# Designing a minibinder for an Acinetobacter transcriptional activator

The target is the p-hydroxybenzoate hydroxylase transcriptional activator from Acinetobacter.

Target sequence: MWCYDHEVVPIARSYLPQQDNLRVSPYGMHLGNRLPAHATSTGKVLLSTLTLDDQIQWIRRYGLKRLTPYTMIDESVFLKTLKQISLSDYCLSKEEHELGVIAIAVPVLNAQAKAIAALNCMSQTNRIQESYLIDQVLPLLRNTANELRNIV

Starting binder: DYAAQVLILNDDDDRSVVVVEFELEDPDKRRRRVIRIIIELNEDGRIRLRIIVYDDDDGRRRVVHEFEFDGADADVFVHVTKDGPLVLSFVL

Modelled complex:
């Protein structure tokens, strides 16, 4: 599998009683312990913390497999995207892994600039607007990641 | 080097509290530092995220940060990797 292997532990669930829509978690229900790193906000954020050489080796080993019509599969554009993510410290990904899914992620870096965690927020495109993720969610994720960075 | 553990606490007043702890070992091995992330669902459906940092040589804690994340209706997942970083996901 060309993604990070991981164990998924659901730790909390909240919902309003009047909601009729089902929620789908792509991490735990469809992919088991796997994450297609080039096509998810979390994976791209983590890849952006690697050196250019390691990013190139990652691409050579695993490839940029097309999962949707929107998946970025051009190596040059993908590496440029990772650089932009490393400068901004966040990634928004819309429908690159699965149609109808939108997500935003930030890294948590230690003092050596190594990623020790990632914070991710995801939803369906028919439930949430991209502007809400950017304007409302991202500042909260960034503040949390920055405080964790200062503590470690 | 870190260890992660997850503790789920329910309370009787319709609040759910989830505690995710990161234990960071000081390279000098003087102290262990624990970062506790508390995820709290408020009565209005808002998620409150609280971070508590403490040194683990006497169990004392000090609240360092608190902020609110308003997802209204969110699921939270922790992804534990063997060799990689911890991922905390909120599904709105």
């Amino acid at each position: 599998m060309w993604c990070y292997d991981h164990e998924v532990v659901p730790i909390a669930r909240s919902y309003l009683p009047q909601q009729d829509n089902l929620r789908v978690s792509p991490y735990g229900m469809h992919l088991g312990n796997r994450l297609p790193a080039h096509a998810t906000s979390t994976g791209k954020v983590l890849l952006s913390t690697l050196t250019l050489d390691d990013q190139i080796q990652w691409i050579r080993r695993y490839g940029l497999k097309r999962l949707t019509p929107y998946t970025m599969i051009d190596e040059s554009v993908f590496l440029k995207t990772l650089k932009q993510i490393s400068l901004s410290d966040y990634c928004l990904s819309k429908e690159e892994h699965e149609l109808g899914v939108i997500a935003i992620a930030v890294p948590v870096l230690n003092a050596q600039a190594k990623a020790i965690a990632a914070l991710n927020c995801m939803s369906q495109t028919n439930r949430i607007q991209e502007s809400y993720l950017i304007d409302q969610v991202l500042p909260l994720l960034r503040n949390t990641a920055n405080e964790l960075r200062n503590i470690v | 080097d870190y260890a992660a553990q997850v503790l789920i606490l329910n309370d009787d007043d319709d609040r759910s509290v989830v505690v995710v702890e990161f234990e960071l070992e000081d390279p000098d091995k003087r102290r262990r530092r624990v970062i506790r992330i508390i995820i709290e669902l408020n009565e209005d459906g808002r998620i409150r995220l609280r971070i508590i940092v403490y040194d683990d040589d006497d169990g004392r804690r000090r609240v360092v940060h608190e902020f609110e994340f308003d997802g209204a209706d969110a699921d939270v997942f922790v992804h534990v990797t063997k060799d990689g970083p911890l991922v905390l996901s909120f599904v709105l």

All structures here are computed rather than measured, so every effect on binding is a prediction too.

## Strand 7 and the surrounding sheet

On binder strand 7, V87 rests on target T42, while L88 pairs its backbone with target A118 and N120 and touches L119. What does V87A+L88Y do?

The predicted effect is negative, so the starting binder remains the current lead. The variant cannot be placed reliably. Alanine may leave a gap or tyrosine may crowd the paired strands, but their effects cannot be separated.

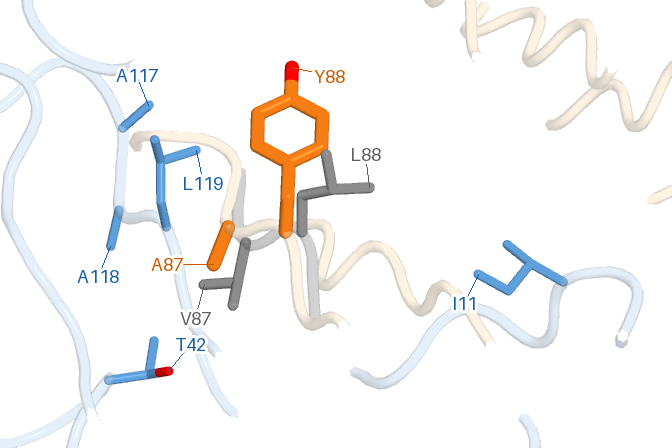
V87A+L88Y near target T42, A118 and L119, with old side chains gray, new ones orange and target residues blue. Throughout, dashed lines are the polar contacts of just the one model drawn; the discussion ignores those that don't recur across predictions.

Binder V6 contacts target I11, binder V20 only grazes it, and binder E68 has no steady partner. How does V6T+V20L+E68A compare?

It scores about level with the current lead and is not kept. None of the new residues holds a contact, suggesting that the one made by V6 is dispensable here.

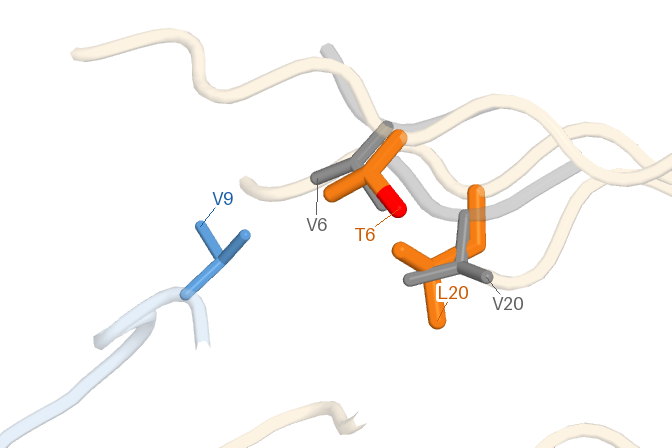
V6T+V20L near target V9, with the old binder overlaid on the new pose.

Binder F77 lies against target V8, P10 and S25, and binder S89 hydrogen-bonds to target N120. Binder L92 touches target C121 and I128, with backbone bonds to R23, M122 and S123. What follows from F77Y+S89H+L92D?

The calculation disfavors it and gives no dependable arrangement. Putting a charge where leucine meets nonpolar side chains is one plausible cost.

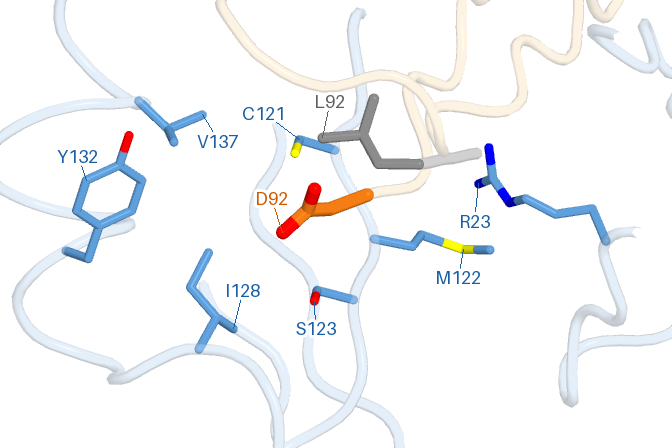
L92D beside target R23, C121, M122, S123 and I128.

Binder V87 meets target T42, and binder F90 touches target C121 while pairing with the backbone of N120 and M122. How does V87H+F90Y fare?

It scores below the current lead, and its contacts are uncertain. Both mutations add bulk and polarity, which closely paired strands may accommodate poorly.

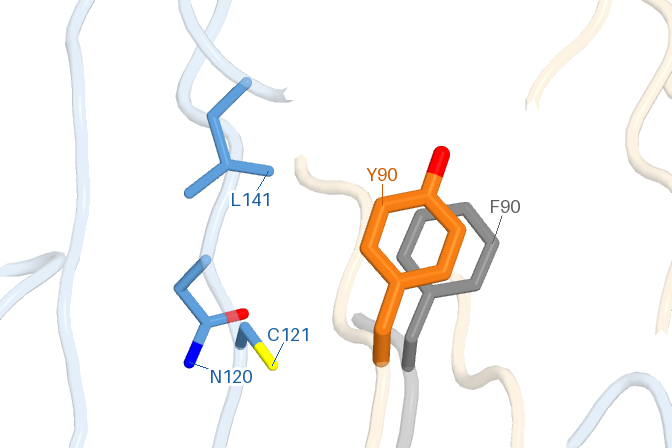
F90Y among target N120, C121 and L141.

Binder L86 makes backbone bonds to target I116 and A118, and binder V91 leans on target M122. What is expected of L86R+V91H?

It is predicted to impair binding. No trustworthy pose emerges, but large polar groups may suit these sites less well than hydrocarbon side chains do.

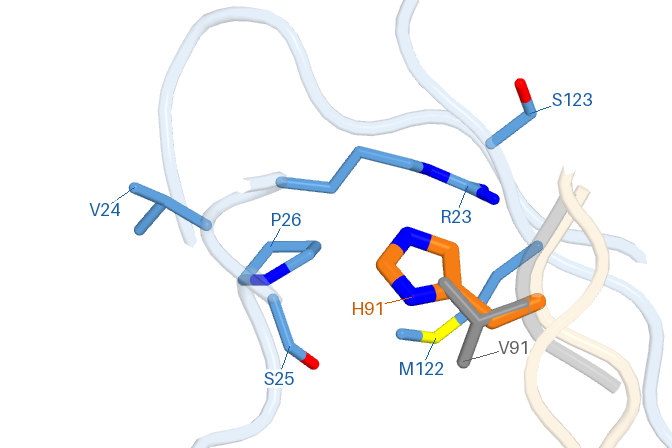
V91H near target R23, S25, M122 and S123.

Binder V80 brushes target H6 and E7, while binder L86 pairs with target I116 and A118. Does V80N+L86F change the prediction?

Hardly, and the current lead stays. The variant's placement is uncertain, so contacts cannot explain the tie.

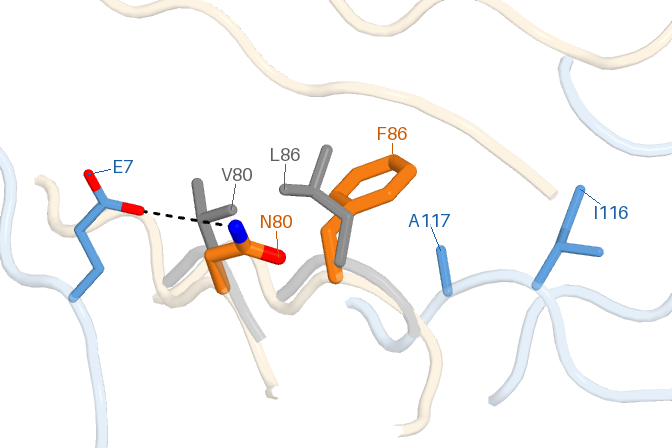
V80N+L86F with target E7, I116 and A117.

Binder P85 sits against target L46, I116 and A117, and binder S89 hydrogen-bonds to target N120. What happens with P85T+S89N?

The predicted effect is positive, and this variant becomes the current lead. T85 keeps proline's contacts and adds a hydrogen bond to the backbone of target A115. N89 retains its bond and now lies against target Y27, N120 and M122. Farther off, binder H65 gains contact with target N143 and T144, hydrogen-bonding to the latter. Threonine can donate hydrogen bonds where proline cannot, and asparagine reaches farther than serine, so either may contribute.

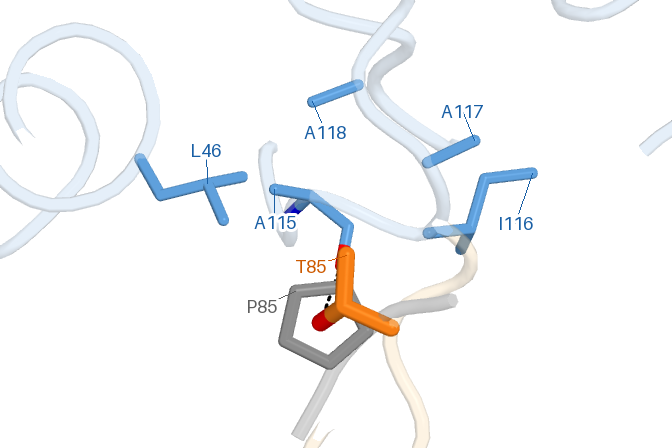
P85T beside target L46, A115, I116 and A117.

## The helix-facing surface and the paired strands

Binder V64 contacts target helix residues E147 and I151, binder F69 skims target L140, and binder F90 pairs with target N120 and M122. Where does V64Y+F69Q+F90Y land?

It scores below the current lead, with no reliable geometry. Both variants containing F90Y are disfavored, which casts suspicion on the added hydroxyl without isolating it.

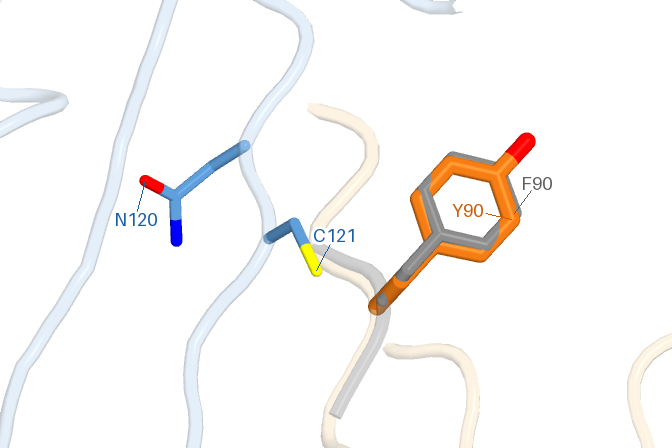
F90Y next to target N120 and C121.

Binder loop residue K82 touches target D5, and binder L88 rests on target L119 between its backbone bonds. What does K82Y+L88H bring?

The predicted effect is strongly negative, and the pose is unresolved. Like tyrosine earlier, histidine puts a ring with polar atoms at position 88, where an aliphatic group probably fits better. K82Y could also contribute.

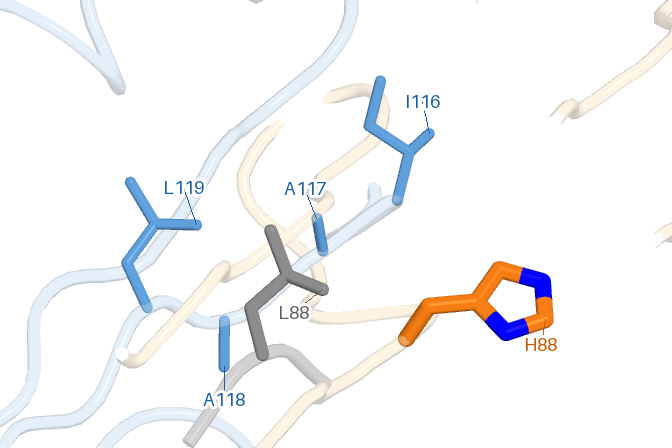
L88H near target I116 through L119, with the variant overlaid on the earlier pose.

Binder I8 contacts target I11 and A12, binder I37 meets target L148, and binder F90 pairs with target N120 and M122. How does the calculation treat I8V+I37T+F90W?

It disfavors the variant and cannot settle its placement. Shortening two isoleucines may weaken nonpolar packing, or tryptophan may be too large.

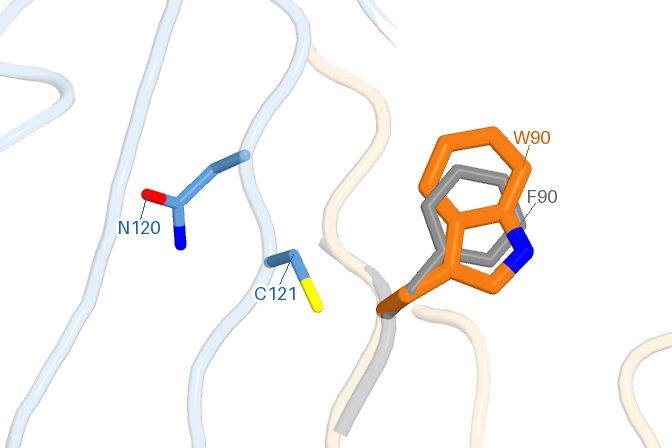
F90W alongside target N120 and C121.

## Strand 6, its loop and the wider interface

Binder D75 forms salt bridges with target R13 and R23, binder F77 now touches target R13, S25 and L31, and binder L88 contacts target L119. What comes of D75E+F77E+L88I?

It is predicted to improve binding and becomes the current lead, in a different pose. I88 preserves the L119 contact and the backbone bonds to target A118 and N120, while neither glutamate has a steady partner. The contacts therefore do not explain the gain, although isoleucine's preference for strands might help.

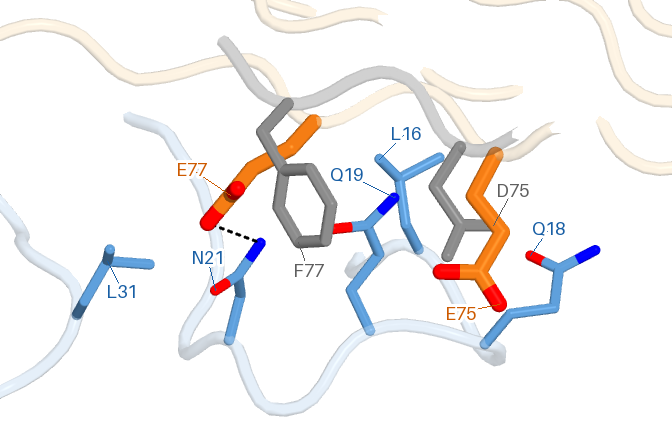
D75E+F77E near target L16, Q18, Q19 and L31, with the old binder overlaid on the new pose.

Binder V6 now touches target V24. Binder H65 lies along target N143, T144 and E147, hydrogen-bonding to T144. What is the effect of V6K+H65K?

The variant scores below the current lead. In another pose, K6 has no stable contact, and K65 forms a salt bridge with target E147 but loses N143 and T144. One charge pair may not repay the lost packing and hydrogen bond.

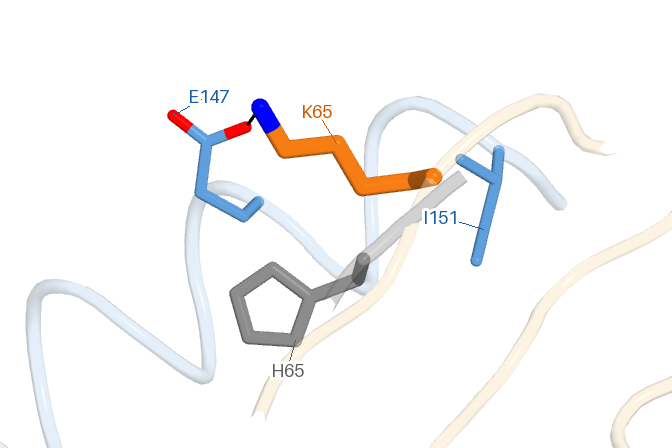
H65K near target E147 and I151, with the old binder overlaid on the new pose.

Binder R60 has no regular target partner, and binder K82 now meets target G28. Does R60K+K82G matter?

The predicted effect is neutral, and it is not adopted. Neither new residue engages the target, and a shift in pose separates binder V6 from target V24. The lost contacts apparently contribute little.

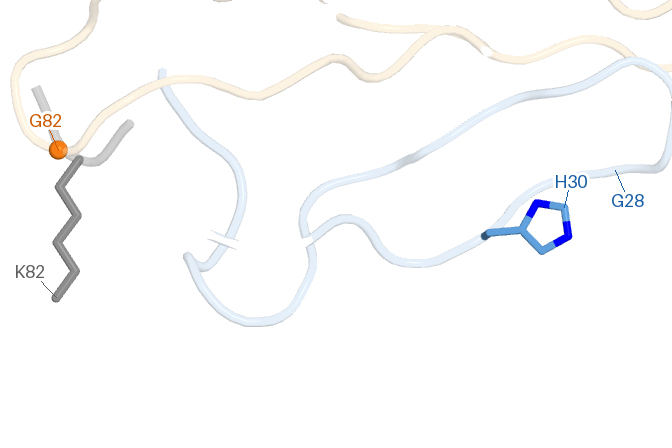
K82G beside target G28 and H30.

Binder L9 contacts target V8, binder L49 just reaches target T144, and binder L92 touches target C121 with backbone bonds to M122 and S123. How does L9M+L49K+L92F score?

It falls far below the current lead and has no dependable pose. Lysine may bury a charge against the target helix, or phenylalanine may crowd the end of the paired strands. Neither explanation is tested alone.

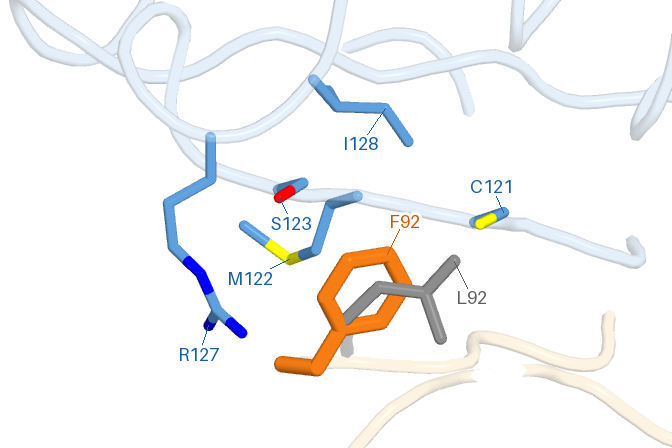
L92F near target C121, M122, S123 and I128, with the variant overlaid on the earlier pose.

Binder E77 lacks a steady contact, binder K82 touches target G28, and binder L86 rests on target A117 while pairing with I116 and A118. What about E77D+K82Y+L86A?

Predicted binding is essentially unchanged, so the current lead stands. D77 stays unengaged, Y82 meets target H6, and A86 loses A117 but keeps both backbone bonds. As the pose shifts, binder F22 reaches target I116, binder T85 bonds to target A115, and binder V6 leaves target V24. Position 86 seems to work mainly through its backbone. Tolerance of K82Y here also points toward L88H as the likelier cause of the earlier large drop.

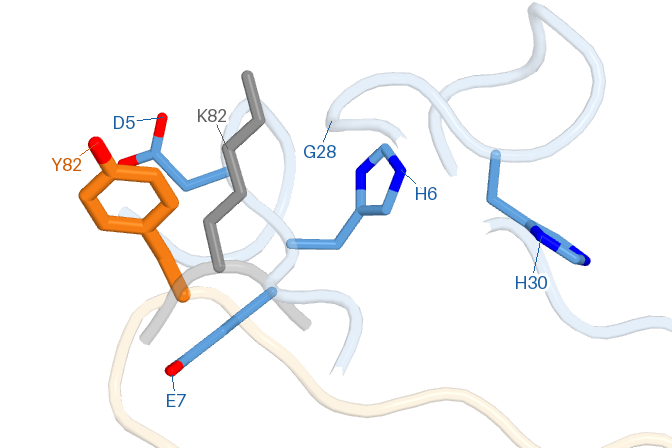
K82Y among target D5, H6, E7 and G28.

Binder F69 lies against target L140, while binder H79 has no lasting contact. What does F69M+H79L do?

The calculation strongly favors it, making it the current lead. M69 keeps the L140 contact, and L79 settles against target V8, P10 and Y27. In the shifted pose, binder S16 hydrogen-bonds to target S14, binder I35 reaches target V152, and binder E75 forms a salt bridge with target R13. Binder V6 and K82 lose target V24 and G28, respectively. Leucine covering a nonpolar patch is an appealing explanation, though methionine and the shift may share the credit.

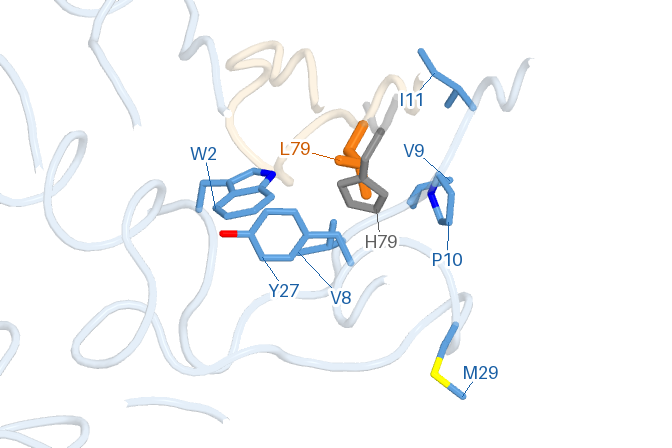
H79L near target W2, V8, P10 and Y27.

## Around strands 3 to 5

Binder R33 hydrogen-bonds to the backbone of target I151, and binder A74 lightly brushes target S14, Y15 and Q19. How does R33P+A74G compare?

It is predicted to impair binding. The pose moves, neither new residue holds a contact, and binder I35 loses target V152. Proline cannot replace arginine's hydrogen bond and may distort the strand, while glycine may loosen its loop.

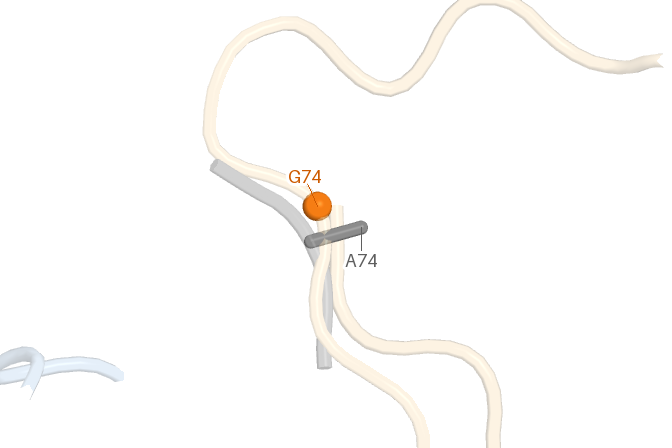
A74G, with no target residue close enough to draw.

Binder L41 touches target S14 and Y15, binder I51 rests on target L148, and binder V64 grazes target E147 and I151. What results from L41A+I51V+V64L?

The variant scores far below the current lead. A41 meets target L16 instead, V51 only skims target L148 and I151, and L64 contacts I151. Binder K82 gains target E7, but binder I35 and M69 lose target V152 and L140, respectively. Together, these size changes probably spoil the sheet's fit against the helix.

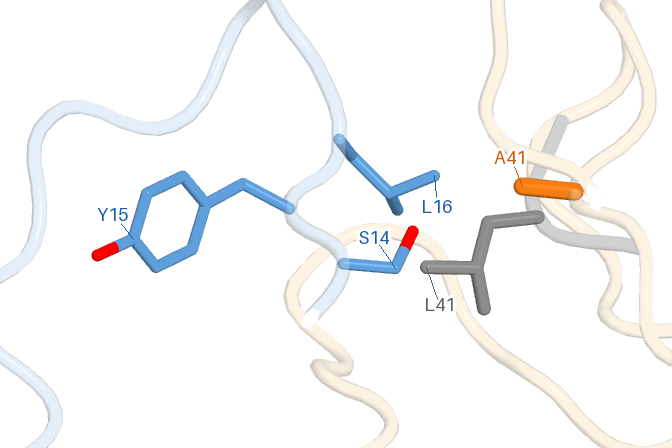
L41A beside target S14, Y15 and L16.

## The whole interface

The best design overall carries P85T+S89N, D75E+F77E+L88I and F69M+H79L. It scores far above the start, and its interface is modelled with confidence.

Final binder: DYAAQVLILNDDDDRSVVVVEFELEDPDKRRRRVIRIIIELNEDGRIRLRIIVYDDDDGRRRVVHEFEMDGADAEVEVLVTKDGTLVINFVL

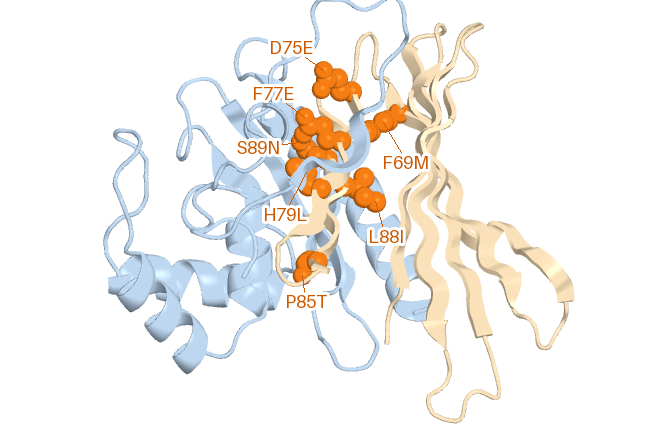
The final complex, with the target pale blue, the binder pale orange and side chains that differ from the start as orange spheres.

The predictions favor a binder that pairs backbones with two target strands. Binder positions 86, 88, 90 and 92 run along target I116 to S123, while binder 76, 78 and 80 follow target V9 to S14.

On strand 7, they favor threonine at 85 with asparagine at 89, an aliphatic residue at 88 against target L119, and retention of nonpolar V87, F90, V91 and L92. Position 86 appears more tolerant. On strand 6, the favored design places leucine at 79 against target V8, P10 and Y27. Its glutamates at 75 and 77 both form salt bridges with target R13, although those contacts depend on the pose.

Against the target helix from L140 to I151, the calculation favors keeping the binder's hydrophobic face of I35, I37, L49, I51, V53, F67 and M69, with hydrogen bonds from binder R33 and H65.

Because the mutations come in groups, the warnings are inferences. The predictions argue against polar rings at binder 88, larger rings at 90, charges at 49 or 92, lysine at 65, proline at 33, and trimming the nonpolar side chains at 37, 41 and 51.